# Designing a minibinder for a bacterial target

The target is a bacterial 4'-phosphopantetheinyl transferase domain-containing protein.

Target sequence: MITGIGIDAVEIERFAAWHTYPEKQLLKILSAEEIAYCKENPRLSAQRFAVRFATREAFFKAWNSAAPEQYIPFLTCCRSLTLKHNSNGAPLLHINWHILGFNSPLFFPLITLTHTNTTAIASVVLQGPMP

Starting binder: MKELRFRLIELFNDRTPESTKELKEIVKKAPSLREILVIVEVIYHFDPDSEVYKEALKVKKEFEKKQ

Predicted complex (target, then binder):
Amino acid sequence: MITGIGIDAVEIERFAAWHTYPEKQLLKILSAEEIAYCKENPRLSAQRFAVRFATREAFFKAWNSAAPEQYIPFLTCCRSLTLKHNSNGAPLLHINWHILGFNSPLFFPLITLTHTNTTAIASVVLQGPMP
Amino acid sequence: MKELRFRLIELFNDRTPESTKELKEIVKKAPSLREILVIVEVIYHFDPDSEVYKEALKVKKEFEKKQ
Repeated sequence: MITGIGIDAVEIERFAAWHTYPEKQLLKILSAEEIAYCKENPRLSAQRFAVRFATREAFFKAWNSAAPEQYIPFLTCCRSLTLKHNSNGAPLLHINWHILGFNSPLFFPLITLTHTNTTAIASVVLQGPMP
Repeated sequence: MKELRFRLIELFNDRTPESTKELKEIVKKAPSLREILVIVEVIYHFDPDSEVYKEALKVKKEFEKKQ
């Protein structure tokens, strides 16, 4: 059962300088694994950062739809997430539920991503509740 | 509130005299309790020991007195 949905678009150019920021600052928003991936290819760095920020915004919207009684600050949501890819290259959203204040998963996340030359877009679906 | 959160994040990452000035103006000119709560939340995550955080808490208290 779909319980929450969110979508967000961000301008890629706003992330052009993110590769220059100290890791300590970036860790307030992204996981260490994500930061390494975003910096791995300088030509794609801004796009990779933008997609991961759009993911956070989309997740936050999906969360506020799925669990309106359970407010969680935006940056806490950000730190709970890691965007990964499965063996087929499809995006996989990992949630650290303990960071969100839960002992076990509440929802199963689905994510899709796209971009143009200028815009990164993420859509997040939260399925649940988990048995 | 997305643009407010994003601008605050940009200002903390930029760390120039100009970005610091803009951050202080955003705190000083917060138009409502709703905006100052978002401002306090973001600054707490980036720099809870900062003077700008202390100022944001003062502005928040001023709005709370108006309730």

Every structure and binding outcome here is a computed prediction, not a laboratory measurement.

## Round 1

Is the pair Phe6Met and Glu10Ala harmful or helpful to the complex? Harmful, the prediction says. Binder Met6 keeps phenylalanine's contacts with target Arg14, Phe15 and Phe53, but Ala10 loses a salt bridge to Arg14. Either replacement could be responsible. The parent sequence, our best design so far, remains the starting binder.

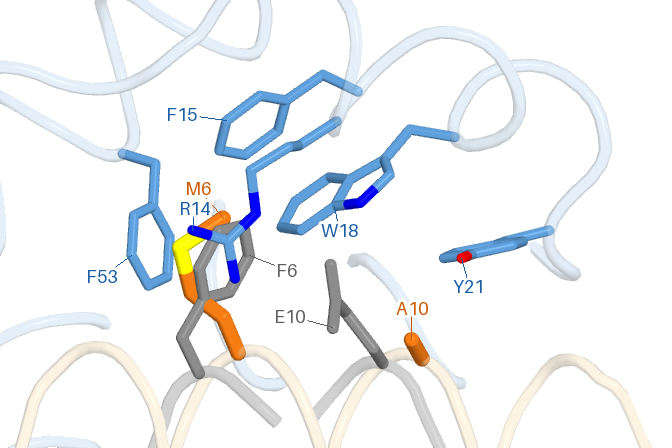
Phe6Met and Glu10Ala, with old side chains gray, new ones orange, and target residues including Arg14, Phe15 and Phe53 blue. Each close-up shows one of several predicted models, with close polar atoms joined by dashes; the text goes by what most predictions agree on, which may be fewer bonds.

## Round 2

Would Glu41Thr be preferred over the parent sequence? No, the parent is predicted to bind far better. Glu41, in the binder's third helix, touches target Pro73 and hydrogen-bonds to Tyr71 and the Phe74 backbone. Threonine may be too short to do this, though the variant cannot be placed reliably.

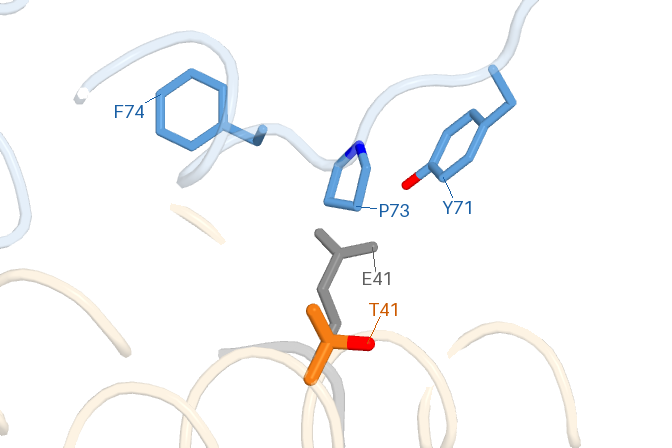
Glu41Thr, overlaid on the parent's pose, with target Tyr71, Pro73 and Phe74.

## Round 3

Does Phe46His give the target a stronger partner? No, a weaker one is predicted. Phe46, also in the binder's third helix, rests against target Lys28, Ile29 and Leu75, whereas histidine keeps only Lys28. A polar ring probably suits this greasy patch poorly.

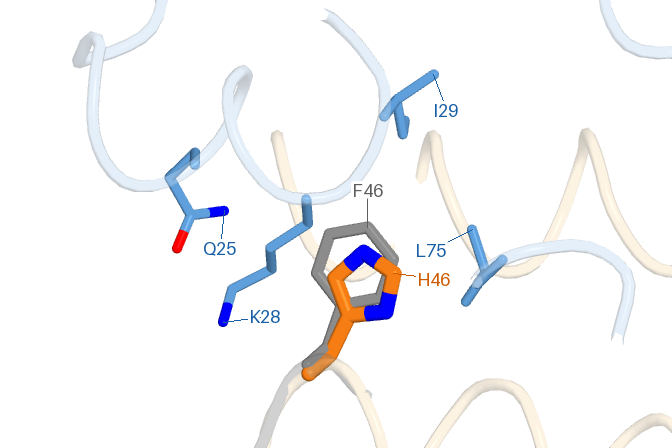
Phe46His beside target Lys28, Ile29 and Leu75.

## Round 4

Does Phe12Leu hurt or help? It is predicted to help, and joins the parent sequence. Both side chains, on the binder's first helix, merely graze target Gln25, so direct contacts do not explain the gain. Elsewhere, binder Arg15 gains a hydrogen bond to Gln25, while Ile9 loses target Ile29.

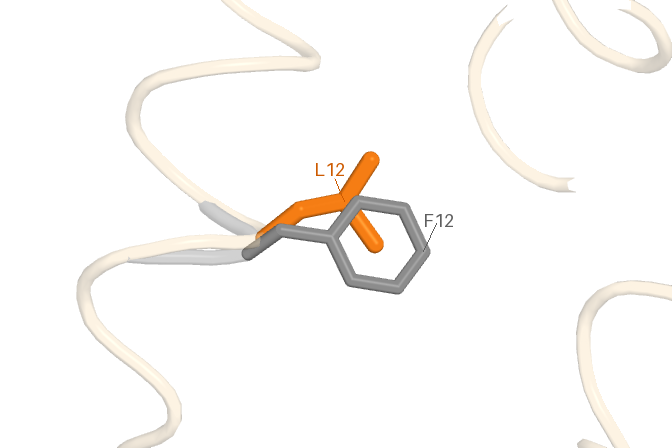
Phe12Leu, with no target residue near enough to draw.

## Round 5

Should we prefer Asn13Ala to the new parent sequence? Yes, it is predicted to bind far better, and we keep it. Both residues touch target Tyr21, but binder Ile9 now reaches target Ile29 and Phe74, although some hydrogen bonds elsewhere disappear. Perhaps trimming a polar side chain lets the first helix settle more snugly.

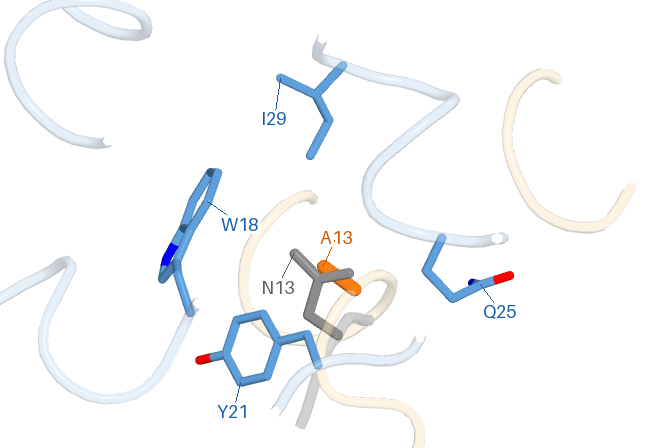
Asn13Ala among target Trp18, Tyr21, Gln25 and Ile29.

## Round 6

Can Arg5Leu make a stronger partner? No, the computed partner is far weaker. Binder Arg5 forms a salt bridge with target Glu57 and lies against Phe60 and Phe74. Leucine retains only Phe74, suggesting that this site needs arginine's charge, its reach, or both.

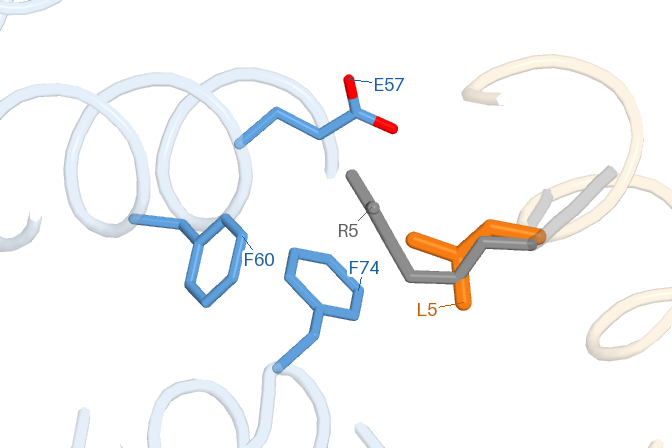
Arg5Leu with target Glu57, Phe60 and Phe74.

## Round 7

Is Asp14Gly harmful or helpful? Neither; the prediction is roughly neutral, and the parent sequence stays. Binder Asp14 leans on target Tyr21, which glycine only brushes, so that aspartate contact seems to contribute little.

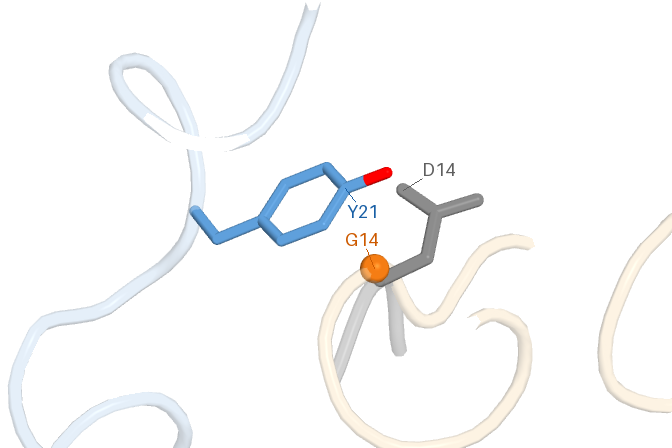
Asp14Gly next to target Tyr21.

## Round 8

Would Ala13Leu with Arg15Asn be preferred? No; neither design is expected to bind better, so we leave the pair behind. Binder Leu13 adds target Trp18, Gln25, Leu26 and Ile29 to its Tyr21 contact. However, the binder's loop residue 15 lets go of Gln25, and Ile9 loses target Ile29 and Leu75. Gains and losses may cancel.

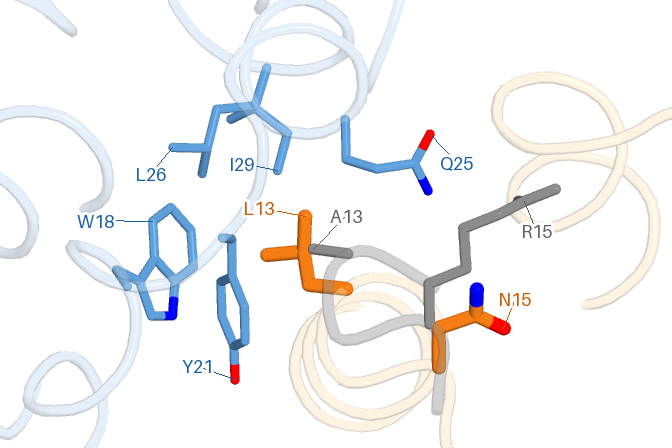
Ala13Leu and Arg15Asn near target Trp18, Tyr21 and Gln25.

## Round 9

Do Asp14Lys and Arg15Asn together give a stronger partner? Yes, a stronger one is predicted, and both enter the parent sequence. Binder position 14 still touches target Tyr21, and position 15 still touches target Gln25. These unchanged contacts offer no explanation, and neither replacement can take sole credit.

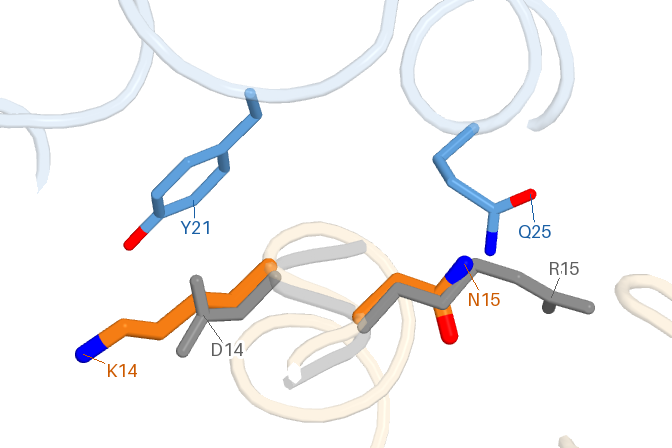
Asp14Lys and Arg15Asn with target Tyr21 and Gln25.

## Round 10

Do Asn15Gln and Val42Ile harm or help the complex? Neither, by the computation, so they are not kept. Binder Gln15 stays on target Gln25, and binder Ile42 on target Leu75. Each adds a carbon while preserving its chemistry, which may be why little changes.

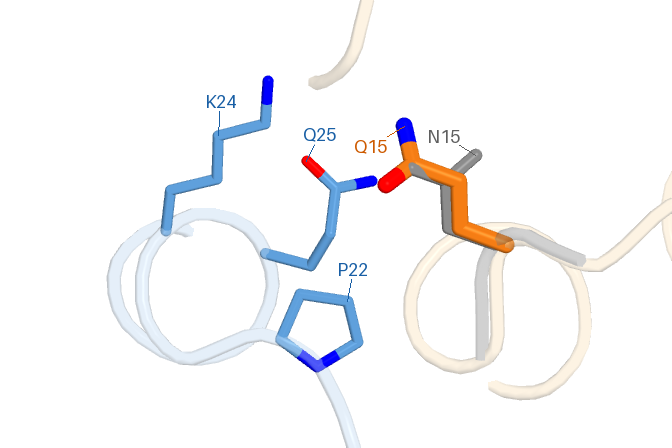
Asn15Gln near target Pro22, Lys24 and Gln25.

## Round 11

Would Ala13His engage the target better? No, the parent sequence is predicted to bind far better. Binder His13 touches target Trp18, Tyr21 and Gln25, even hydrogen-bonding to the Gln25 backbone. Yet binder Ile9 loses target Phe74 and Leu75. The bulky polar ring may disturb more valuable packing than it adds.

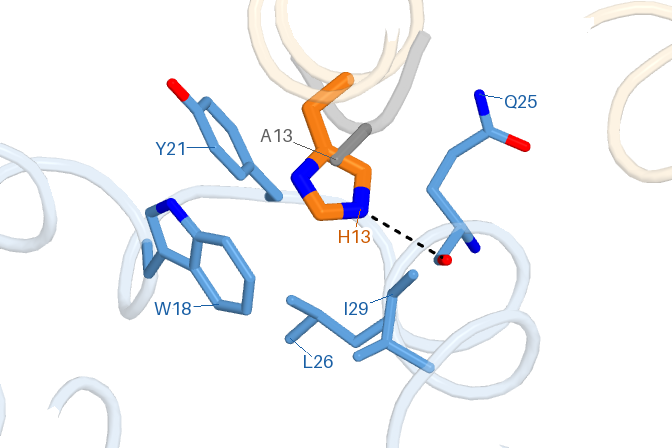
Ala13His among target Trp18, Tyr21 and Gln25.

## Round 12

Does Ala13Ile offer a stronger partner? No, the modelled partner is weaker. Binder Ile13 reaches beyond target Tyr21 to Trp18, Gln25 and Leu26, to no benefit. Since leucine was tolerated alongside Arg15Asn, size alone is an unlikely explanation; isoleucine's branching near the backbone may fit awkwardly.

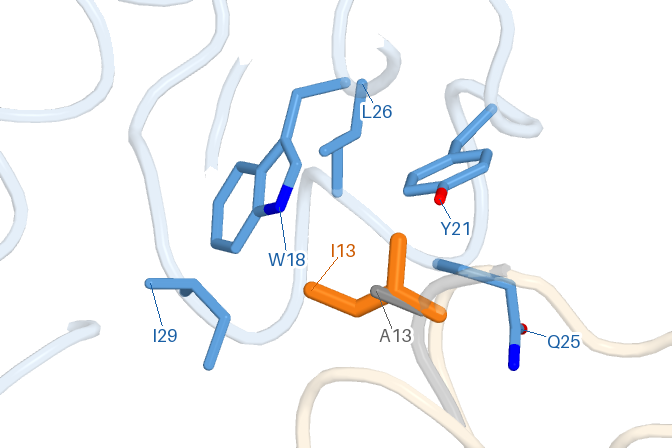
Ala13Ile with target Trp18, Tyr21, Gln25 and Leu26.

## Round 13

Is Lys2Ser damaging or useful? Neither; predicted binding is about level, and lysine stays. Binder Lys2 makes a salt bridge with target Asp8 and touches Glu57, but also sits near the target's positive Lys61. Serine makes no lasting contact, perhaps giving up attraction and repulsion in similar measure.

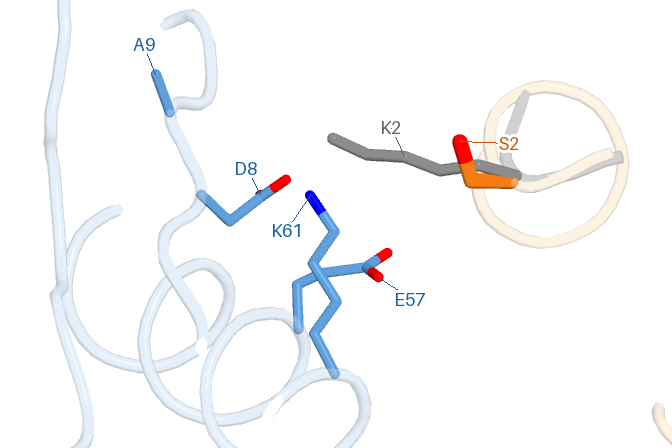
Lys2Ser beside target Asp8, Glu57 and Lys61.

## Round 14

Should Phe46Ile be preferred? No; the two are predicted to bind about equally, and phenylalanine remains. Binder Ile46 holds target Lys28 and Leu75 while losing Gln25 and Ile29. Compared with histidine in round 3, this suggests that hydrophobicity matters more here than a ring.

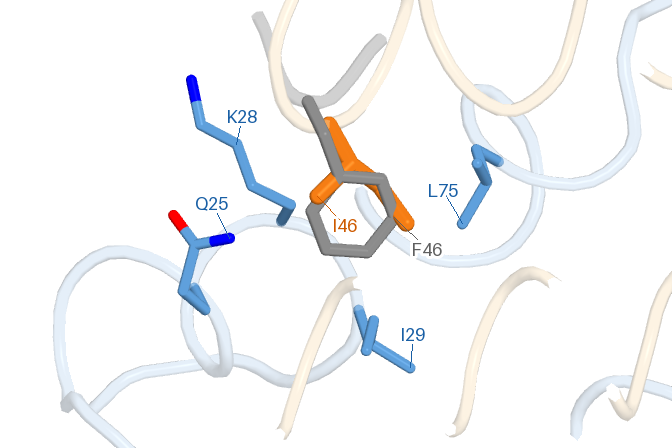
Phe46Ile with target Gln25, Lys28, Ile29 and Leu75.

## Round 15

Will Glu3Tyr with Ile9Ala make a stronger partner? No, a far weaker one is expected. Binder Tyr3 forfeits a salt bridge to target Arg14. Binder Ile9 spans target Ile29, Phe53, Phe74 and Leu75, whereas alanine reaches only Phe53. Leaving that hydrophobic patch underfilled is plausibly costly, but the two effects cannot be separated.

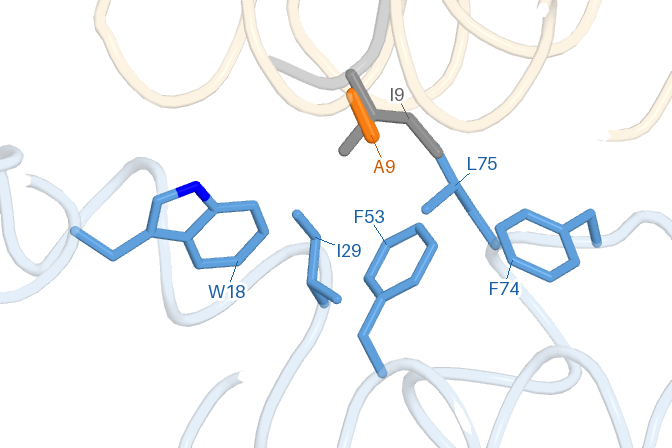
Ile9Ala amid target Ile29, Phe53, Phe74 and Leu75.

## Round 16

Are Glu3Leu and Glu10Tyr jointly harmful or helpful? Harmful, as modelled. Both binder glutamates form salt bridges with target Arg14. Afterwards, Leu3 scarcely reaches it, and Tyr10 lies against target Tyr21 instead. The new aromatic contact apparently cannot make up for the lost charge pairing.

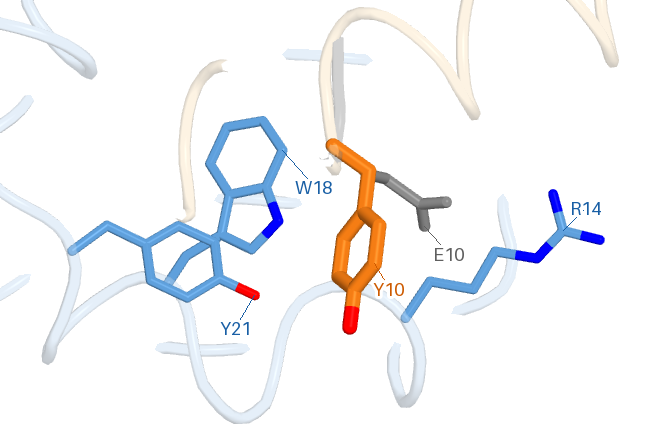
Glu10Tyr near target Arg14, Trp18 and Tyr21.

## Round 17

Would His45Leu be the better choice? No; neither has a predicted edge, so histidine stays. Binder Leu45 still contacts target Pro73 and Leu75. The hydrogen bond to target Thr76 disappears, while a backbone hydrogen bond to target Arg79 appears. The preserved packing may be what counts.

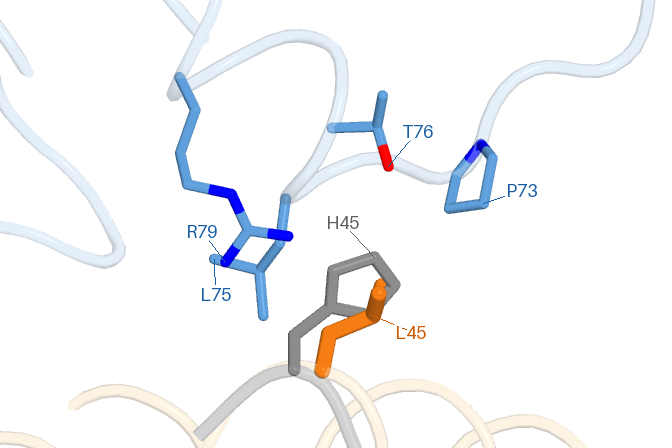
His45Leu beside target Pro73, Leu75, Thr76 and Arg79.

## Round 18

Do Glu10Phe and Leu12Phe give the target a stronger partner? No, a far weaker one is predicted. Binder Phe10 trades its salt bridge for packing against target Arg14, Phe15 and Trp18. Binder position 12 keeps its backbone hydrogen bond to target Gln25, but the replacement undoes round 4. Both changes may contribute.

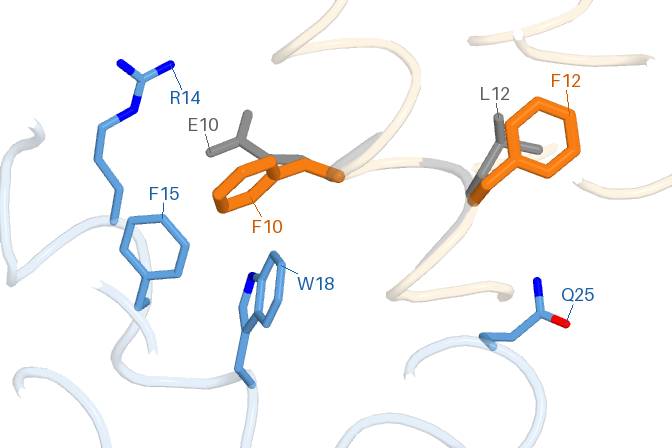
Glu10Phe and Leu12Phe with target Arg14, Phe15, Trp18 and Gln25.

## What does this target want?

The best design carries Phe12Leu, Asn13Ala, Asp14Lys and Arg15Asn. It is predicted to bind far better than the start, with a confidently modelled interface.

Final binder: MKELRFRLIELLAKNTPESTKELKEIVKKAPSLREILVIVEVIYHFDPDSEVYKEALKVKKEFEKKQ

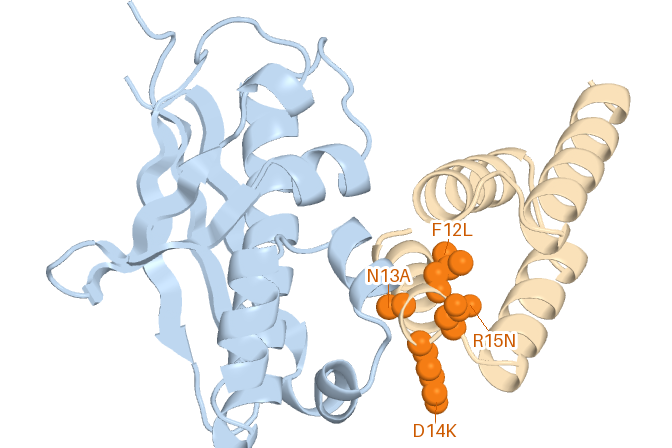
The final complex, with the target pale blue, the binder pale orange, and side chains changed from the start as orange spheres.

On the binder's first helix, the predictions favor Arg5 against target Glu57, Phe60 and Phe74. They also appear to favor large hydrophobic side chains at binder positions 6 and 9, around target Phe53, and glutamates at 3 and 10, facing target Arg14, although that evidence comes from paired replacements.

Near target Tyr21 and Gln25, they favor binder Leu12, a small Ala13, and Lys14 together with Asn15. On the third helix, they favor Glu41 reaching target Tyr71 and a hydrophobic residue 46 against target Leu75. Binder positions 2, 42 and 45 tolerate the alternatives tried.

The predictions argue against removing the salt bridges to target Arg14 and Glu57, and against giving the binder Thr41, His46, or asparagine, histidine or isoleucine at position 13. That position shows that touching more of the target need not improve predicted binding.